Mutating a nanobody against an Oceanicaulis DUF6916 protein

The target was a DUF6916 family protein from Oceanicaulis, possibly a single domain of it: MTTIEKLTADIFKPLVGETFDMEGRSLTLKTVSEGKAPTPSLPTPFTLEFSGPEDFHPMSAYALSHDAIGSHDLLIHRVGPSDEPLFQIIFG

The starting nanobody, numbered sequentially rather than by an antibody scheme, was: QVQLQESGGGLVQPGGSLRLSCAASGFISEHYLLRWYRQAPGEEREFVAFIYLIGGLTNYADSVKGRFTISRDNGKNTLYLQMNSLKPEDTAVYFCVATDGNGEKSWGQGTQVTVSS

Computed backbone of the complex, before any changes:
């Protein structure tokens, strides 16, 4: 498994629908949403949204891994209804 | 909508080389991720290598790193896998996969690689 140094929205867009591992948990990438950079000199912000286990209640950074990106420690937030939770990772 | 056809498989002795080709018919935009996977009998399909068309970023499974090279032609419609220093554990059916920017996958039918003395 090889680790990509810079994560961009274009890295994740073809991975929509694929399953990622987060420290033994299966998360499925549902959407990649791009925002607007505050200035042209800053990178474009984006948000990843995953589905995942009902019993996962993240409170810190966790290692997210996939064959196409390697392993990255990323802060993840639980959102959505309790019986169909979604998880967001926000870049920028 | 993209159709993929692999070629270049065959029987080779350990230490030998093969070059696999994956010809695409249909439209491939710069947002595609192109990958090689392989599957040995009785085993699950295993990632081998990828190339992102935007930016040309490539990477490999640890088991093939340094021996295999993924590339594409200037026309963007043919994907290659150069396989050097082949080992018996590389024996598998090799598949190419094209994934668009929405995650929609197109799979080839596969080409057999057999590494045996």

All structures and outcomes described here are computed predictions, and none was checked by experiment.

The first mutant carried G101V in the nanobody's CDR3, where the glycine had only grazed target residues K13 and P14. It was expected to be a weaker binder than the starting design, which remained the incumbent. No reliable pose emerged. A branched side chain may have restricted a loop that glycine left flexible.

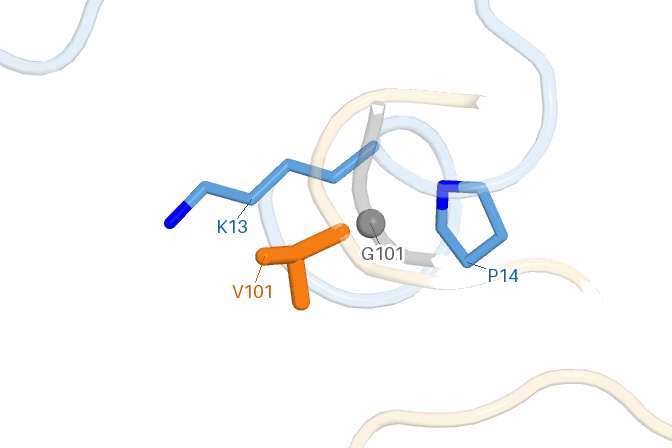
G101V near target K13 and P14, with the old side chain in gray, the new one in orange and target residues in blue. In every panel, a dashed line is a polar contact in that particular model; the text counts only contacts that most of the models share.

I54V + D100Y shortened a CDR2 isoleucine that rested on target D10 and replaced a CDR3 aspartate lying loosely beside target K13 and P14. The prediction was for a weaker binder, and the pair was dropped. Its placement on the target was uncertain. Valine may have reached D10 less well, but the two effects could not be separated.

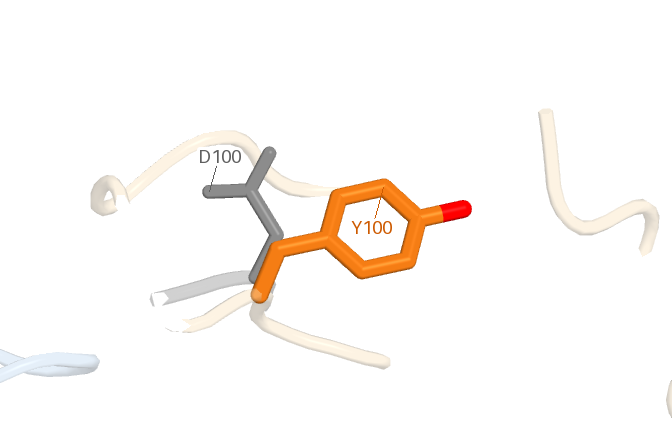
D100Y, with no target residue close enough to be drawn.

In Y52E + T99S, the CDR2 tyrosine had packed against target I11 and P14 and hydrogen-bonded to the I11 backbone, while the CDR3 threonine had also leaned on P14. This mutant was expected to be a far weaker binder than the incumbent. It had no dependable pose. The likelier culprit was glutamate, which put a charge where an aromatic ring had covered nonpolar side chains.

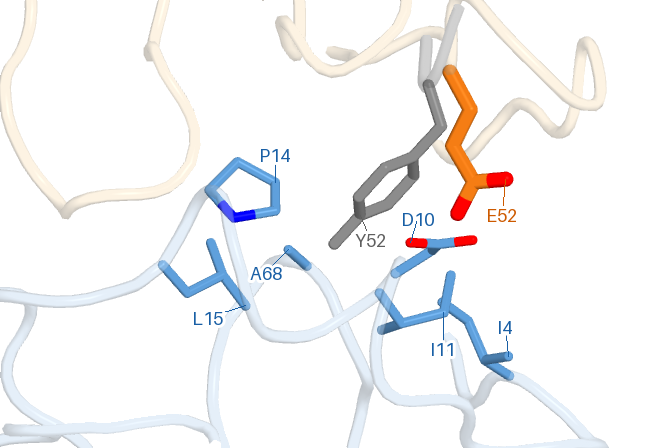
Y52E overlaid on the earlier design's pose, among target I4, D10, I11, P14, L15 and A68.

Y52F + T99S + G101R altered the same tyrosine and threonine, along with the glycine at the edge of target K13 and P14. The result was expected to be a stronger binder, and it became the incumbent. F52 gave up the hydrogen bond but kept its packing on I11 and P14 and added target A68. S99 still touched P14, R101 made only glancing contact, and nanobody G103 gained a backbone-to-backbone hydrogen bond with K13. A wholly nonpolar ring plausibly suited this patch, although no one mutation could be credited.

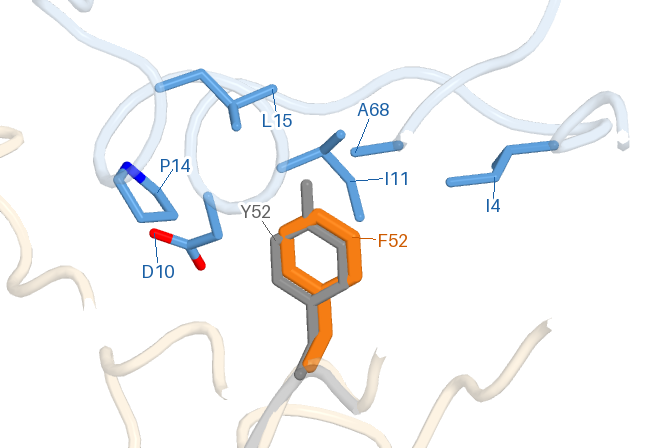
Y52F with target I4, D10, I11, P14, L15 and A68.

Both mutations of I54T + N59L fell in CDR2, where I54 had contacted target D10 and N59 had lain against target T2 and hydrogen-bonded to it. A much weaker binder was predicted, so the incumbent stayed. The complex could not be modelled with confidence. Threonine offered less packing surface, and leucine brought bulk without a hydrogen-bonding group; either could have mattered.

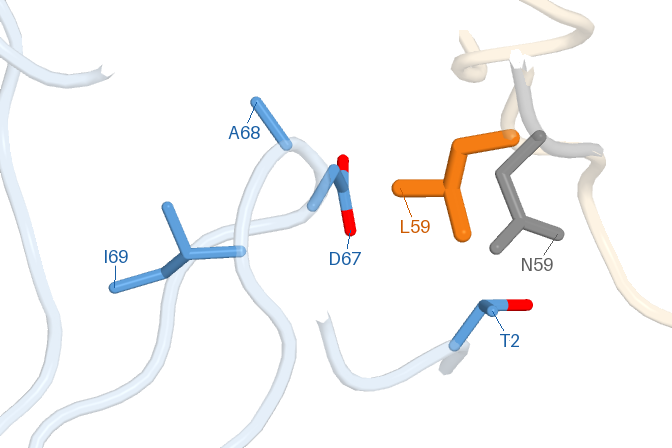
N59L overlaid on the earlier design's pose, near target T2, D67, A68 and I69.

L33F + R101E + K105Y involved a CDR1 leucine seated on target P14 and L15, the peripheral arginine, and a CDR3 lysine that lay along target E18 and formed a salt bridge with it. The mutant was expected to be a far weaker binder and was discarded. No clear binding mode was found. Tyrosine could not replace the lysine's charge, and phenylalanine may have crowded the leucine's site.

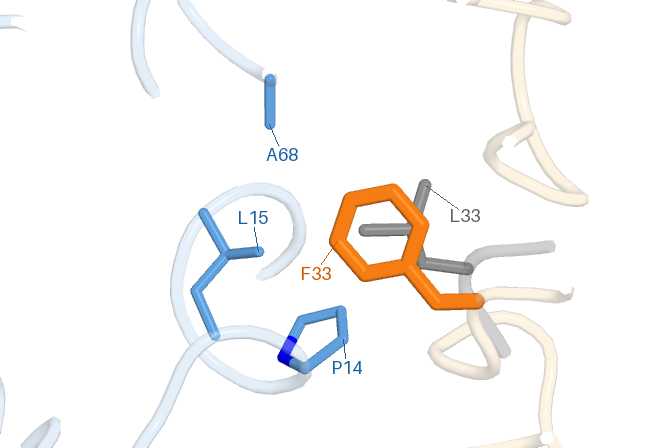
L33F beside target P14, L15 and A68.

L57I + S99T exchanged the CDR2 leucine that touched target I4 and restored threonine at the CDR3 position facing target P14. Conservative as both mutations were, this was predicted to be a far weaker binder than the incumbent, and it was set aside. Its pose was unresolved, and the earlier contacts offered no explanation for so large a loss.

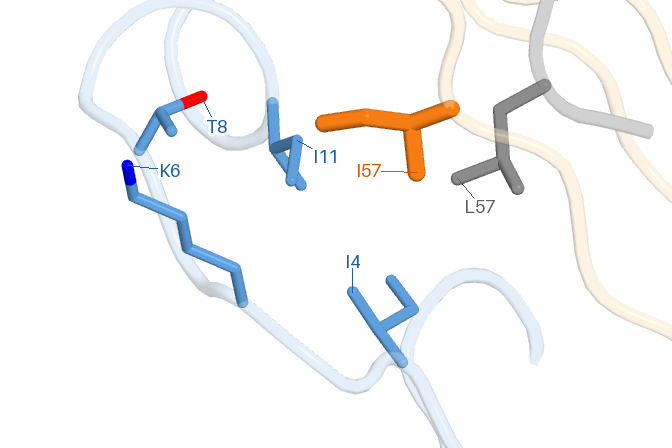
L57I near target I4, K6, T8 and I11.

With L33Y + N59D, the mutations again fell on the leucine covering target P14 and L15 and the asparagine bonded to target T2. The incumbent held, as the mutant was expected to be a much weaker binder. There was no trustworthy pose. An aromatic ring may again have been too large at 33, and aspartate at 59 may have been repelled by target D67 nearby.

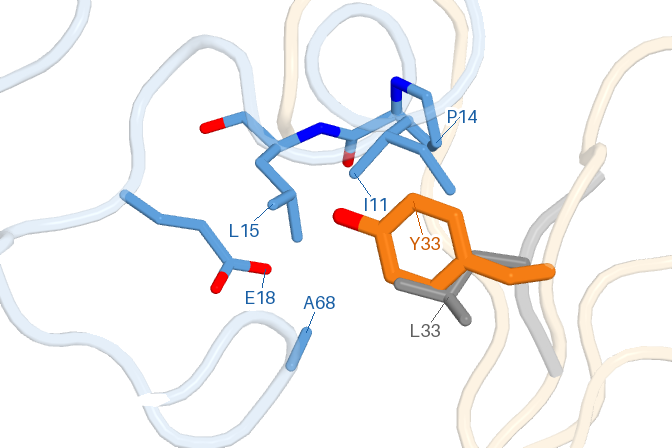
L33Y overlaid on the earlier design's pose, with target I11, P14, L15, E18 and A68.

S29F + F52Y + R101G changed a CDR1 serine with no lasting target contact, the phenylalanine on target I11, P14 and A68, and the arginine skirting K13 and P14. A far weaker binder was expected, and none of the three was kept. The model gave no firm placement. Two of the mutations undid parts of the earlier gain, which could explain some of the loss, but F29 might also have disturbed its loop.

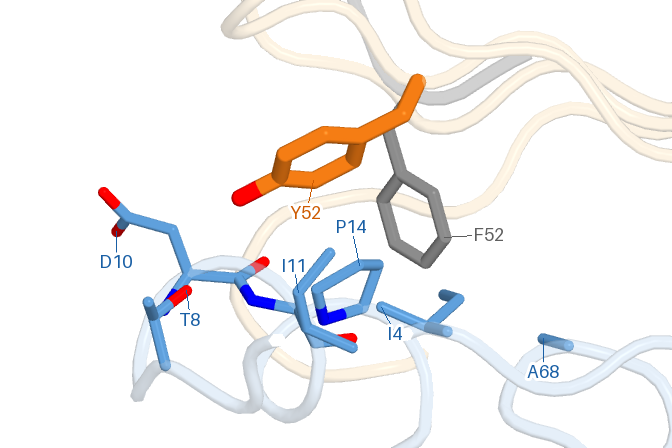
F52Y overlaid on the earlier design's pose, near target I4, T8, D10, I11, P14 and A68.

L57I + D100S revisited the leucine on target I4, this time together with the aspartate on the fringe of target K13 and P14. Expected to be a stronger binder, this mutant took over as the incumbent. I57 kept the I4 contact and S100 stayed peripheral. Nanobody F52 now reached I4 as well, and K105 hydrogen-bonded to the backbone of target P14 and V16. The gain may have come from these small adjustments. Isoleucine was evidently acceptable at 57, which cast suspicion on S99T, or on that particular pairing, in the earlier L57I mutant.

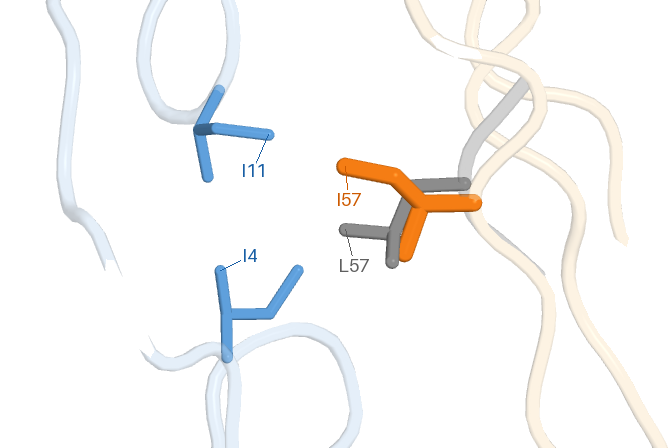
L57I with target I4 and I11.

F50N replaced a CDR2 phenylalanine that had rested on target D67 and A68. The mutant was expected to be a stronger binder and became the new incumbent. N50 still packed against A68 and also hydrogen-bonded to its backbone. Nanobody F52 traded target I4 for I69, N59 stopped packing on T2, and K105 lost its bond to the P14 backbone. Here the gain belonged to a single mutation: a small amide probably suited the exposed backbone and neighboring aspartate better than a large ring did.

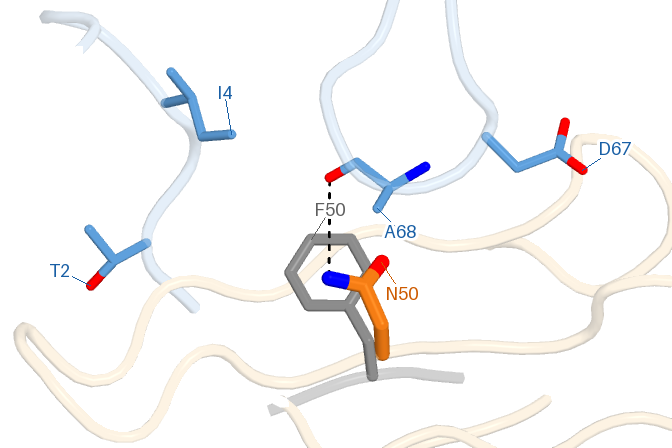
F50N near target T2, I4, D67 and A68.

R35F + N50A + T58V replaced the CDR1 arginine salt-bridged to target E18, the asparagine bonded to target A68, and a CDR2 threonine without a stable contact. The prediction was a far weaker binder, leaving the incumbent in place. No convincing pose was obtained. Nonpolar side chains could supply neither the salt bridge nor the hydrogen bond, which was a plausible cause.

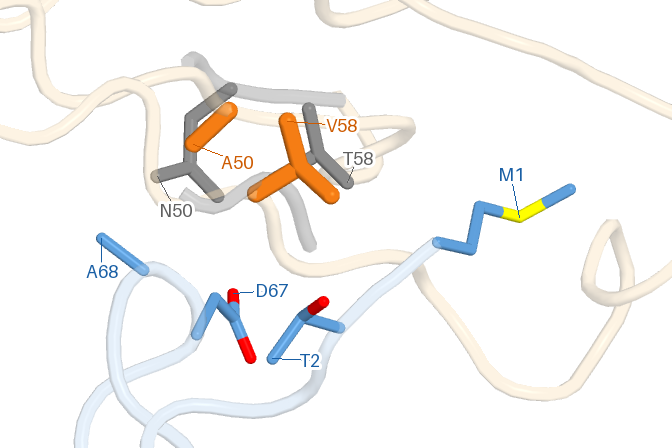
N50A and T58V with target M1, T2, D67 and A68.

In F52M + T58K + G103I, the phenylalanine had spanned target I11, P14, A68 and I69, the threonine had no regular partner, and the CDR3 glycine had brushed target K13, P14 and V16. This combination was expected to be a much weaker binder and was not retained. Its position on the target remained uncertain. Losing the flat ring could have loosened the packing, and isoleucine may have hindered the close approach of CDR3.

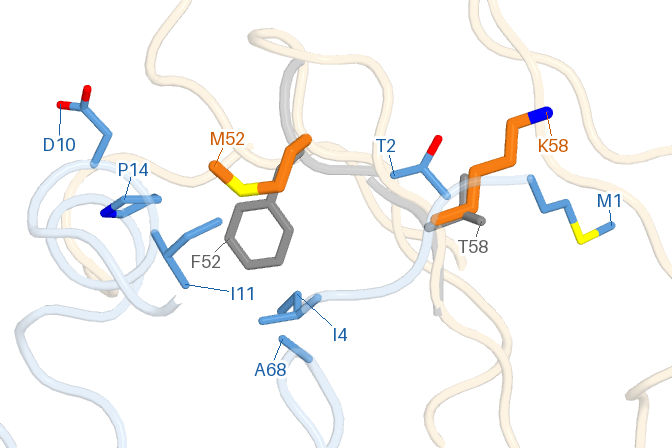
F52M and T58K overlaid on the earlier design's pose, near target M1, T2, I4, D10, I11, P14 and A68.

F52M + G55R paired the same replacement of the ring with a mutation at a CDR2 glycine that had no steady contact. It, too, was predicted to be a far weaker binder than the incumbent, which stood. M52 touched target I11 and A68 but no longer P14 or I69, while R55 hydrogen-bonded to target T8. Methionine apparently covered the nonpolar patch less fully, though the loss of glycine at 55 could also have contributed.

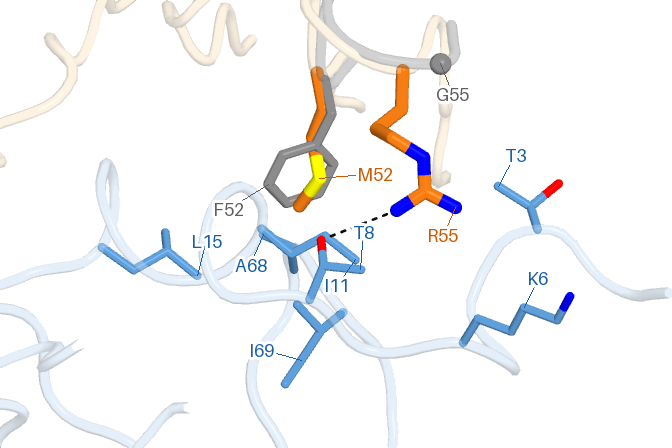
F52M and G55R with target T3, K6, T8, I11, L15, A68 and I69.

N59G + S100W removed an asparagine side chain that by then hydrogen-bonded to the backbone of target D67, and enlarged the serine at the margin of target K13 and P14. A stronger binder was expected, and the mutant replaced the incumbent. G59 only skimmed target T2, and W100 made little contact. In the framework, however, the backbone of Y60 gained hydrogen bonds with T2, and D62 bonded to the backbone of target M1. Nanobody R101 no longer held its charge close to that of K13, while F52 lost I69. Glycine may have made room for the target's N-terminus, which leucine and aspartate would not have done, but its effect was not isolated.

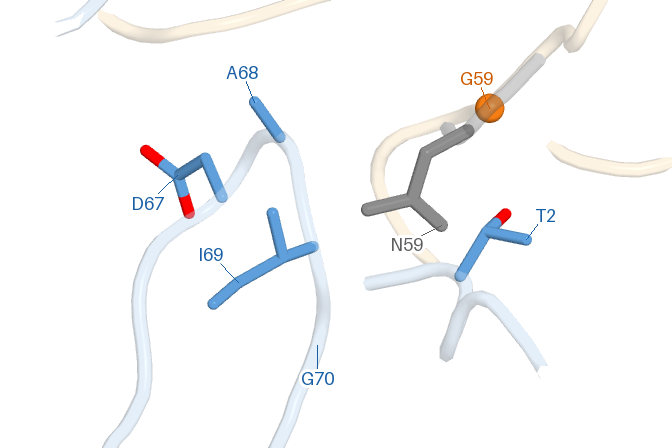
N59G near target T2, D67, A68, I69 and G70.

W100E + R101G changed the tryptophan lying loosely by target K13 and P14 and the arginine that now packed against K13. The mutant was expected to bind about as well as the incumbent, which was kept. Both new residues touched K13 and P14 only lightly, and nanobody Y60 lost its backbone-to-backbone bond with target T2. Neither large side chain seemed essential in this background.

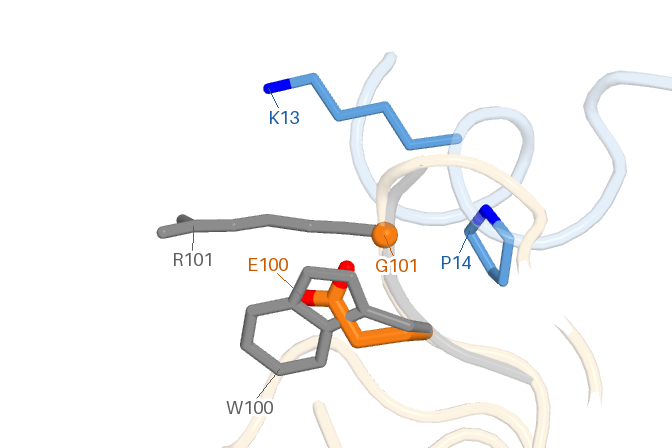
W100E and R101G beside target K13 and P14.

The best design therefore carried F50N + Y52F + L57I + N59G + T99S + D100W + G101R. It was expected to be a far stronger binder than the starting nanobody, and its interface was modelled with confidence.

Its sequence was: QVQLQESGGGLVQPGGSLRLSCAASGFISEHYLLRWYRQAPGEEREFVANIFLIGGITGYADSVKGRFTISRDNGKNTLYLQMNSLKPEDTAVYFCVASWRNGEKSWGQGTQVTVSS

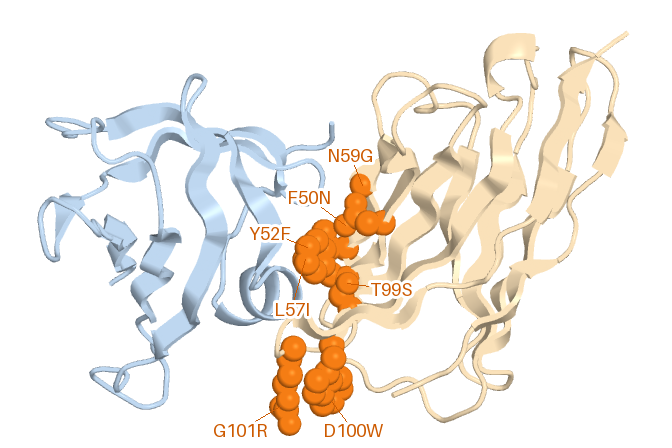
The whole final complex, with the target in pale blue, the nanobody in pale orange and side chains that differ from the start as orange spheres.

The predictions favored a binder that covered the target's nonpolar I4, I11, P14, L15 and A68 with well-fitted side chains. Phenylalanine at nanobody position 52 lay on I4, I11 and A68 in the final model, flanked by aliphatic L33 on P14 and L15, I57 on I4 and I54 on D10, with a small serine at 99 against P14. Asparagine was preferred to phenylalanine at 50, although it kept only its packing on A68 in the end. Around this center, the favored design paired positive R35 and K105 with target E18, placed framework F47 on D67, and had glycine at 59 beside the hydrogen bonds from Y60 and D62 to T2 and M1. Positions 100 and 101 were more permissive, apart from the loss with G101V alone. The predictions disfavored mutants with glutamate or methionine at 52, aromatics at 33, smaller residues at 54, leucine or aspartate at 59, or a missing partner for E18, though each of these was seen only alongside other mutations.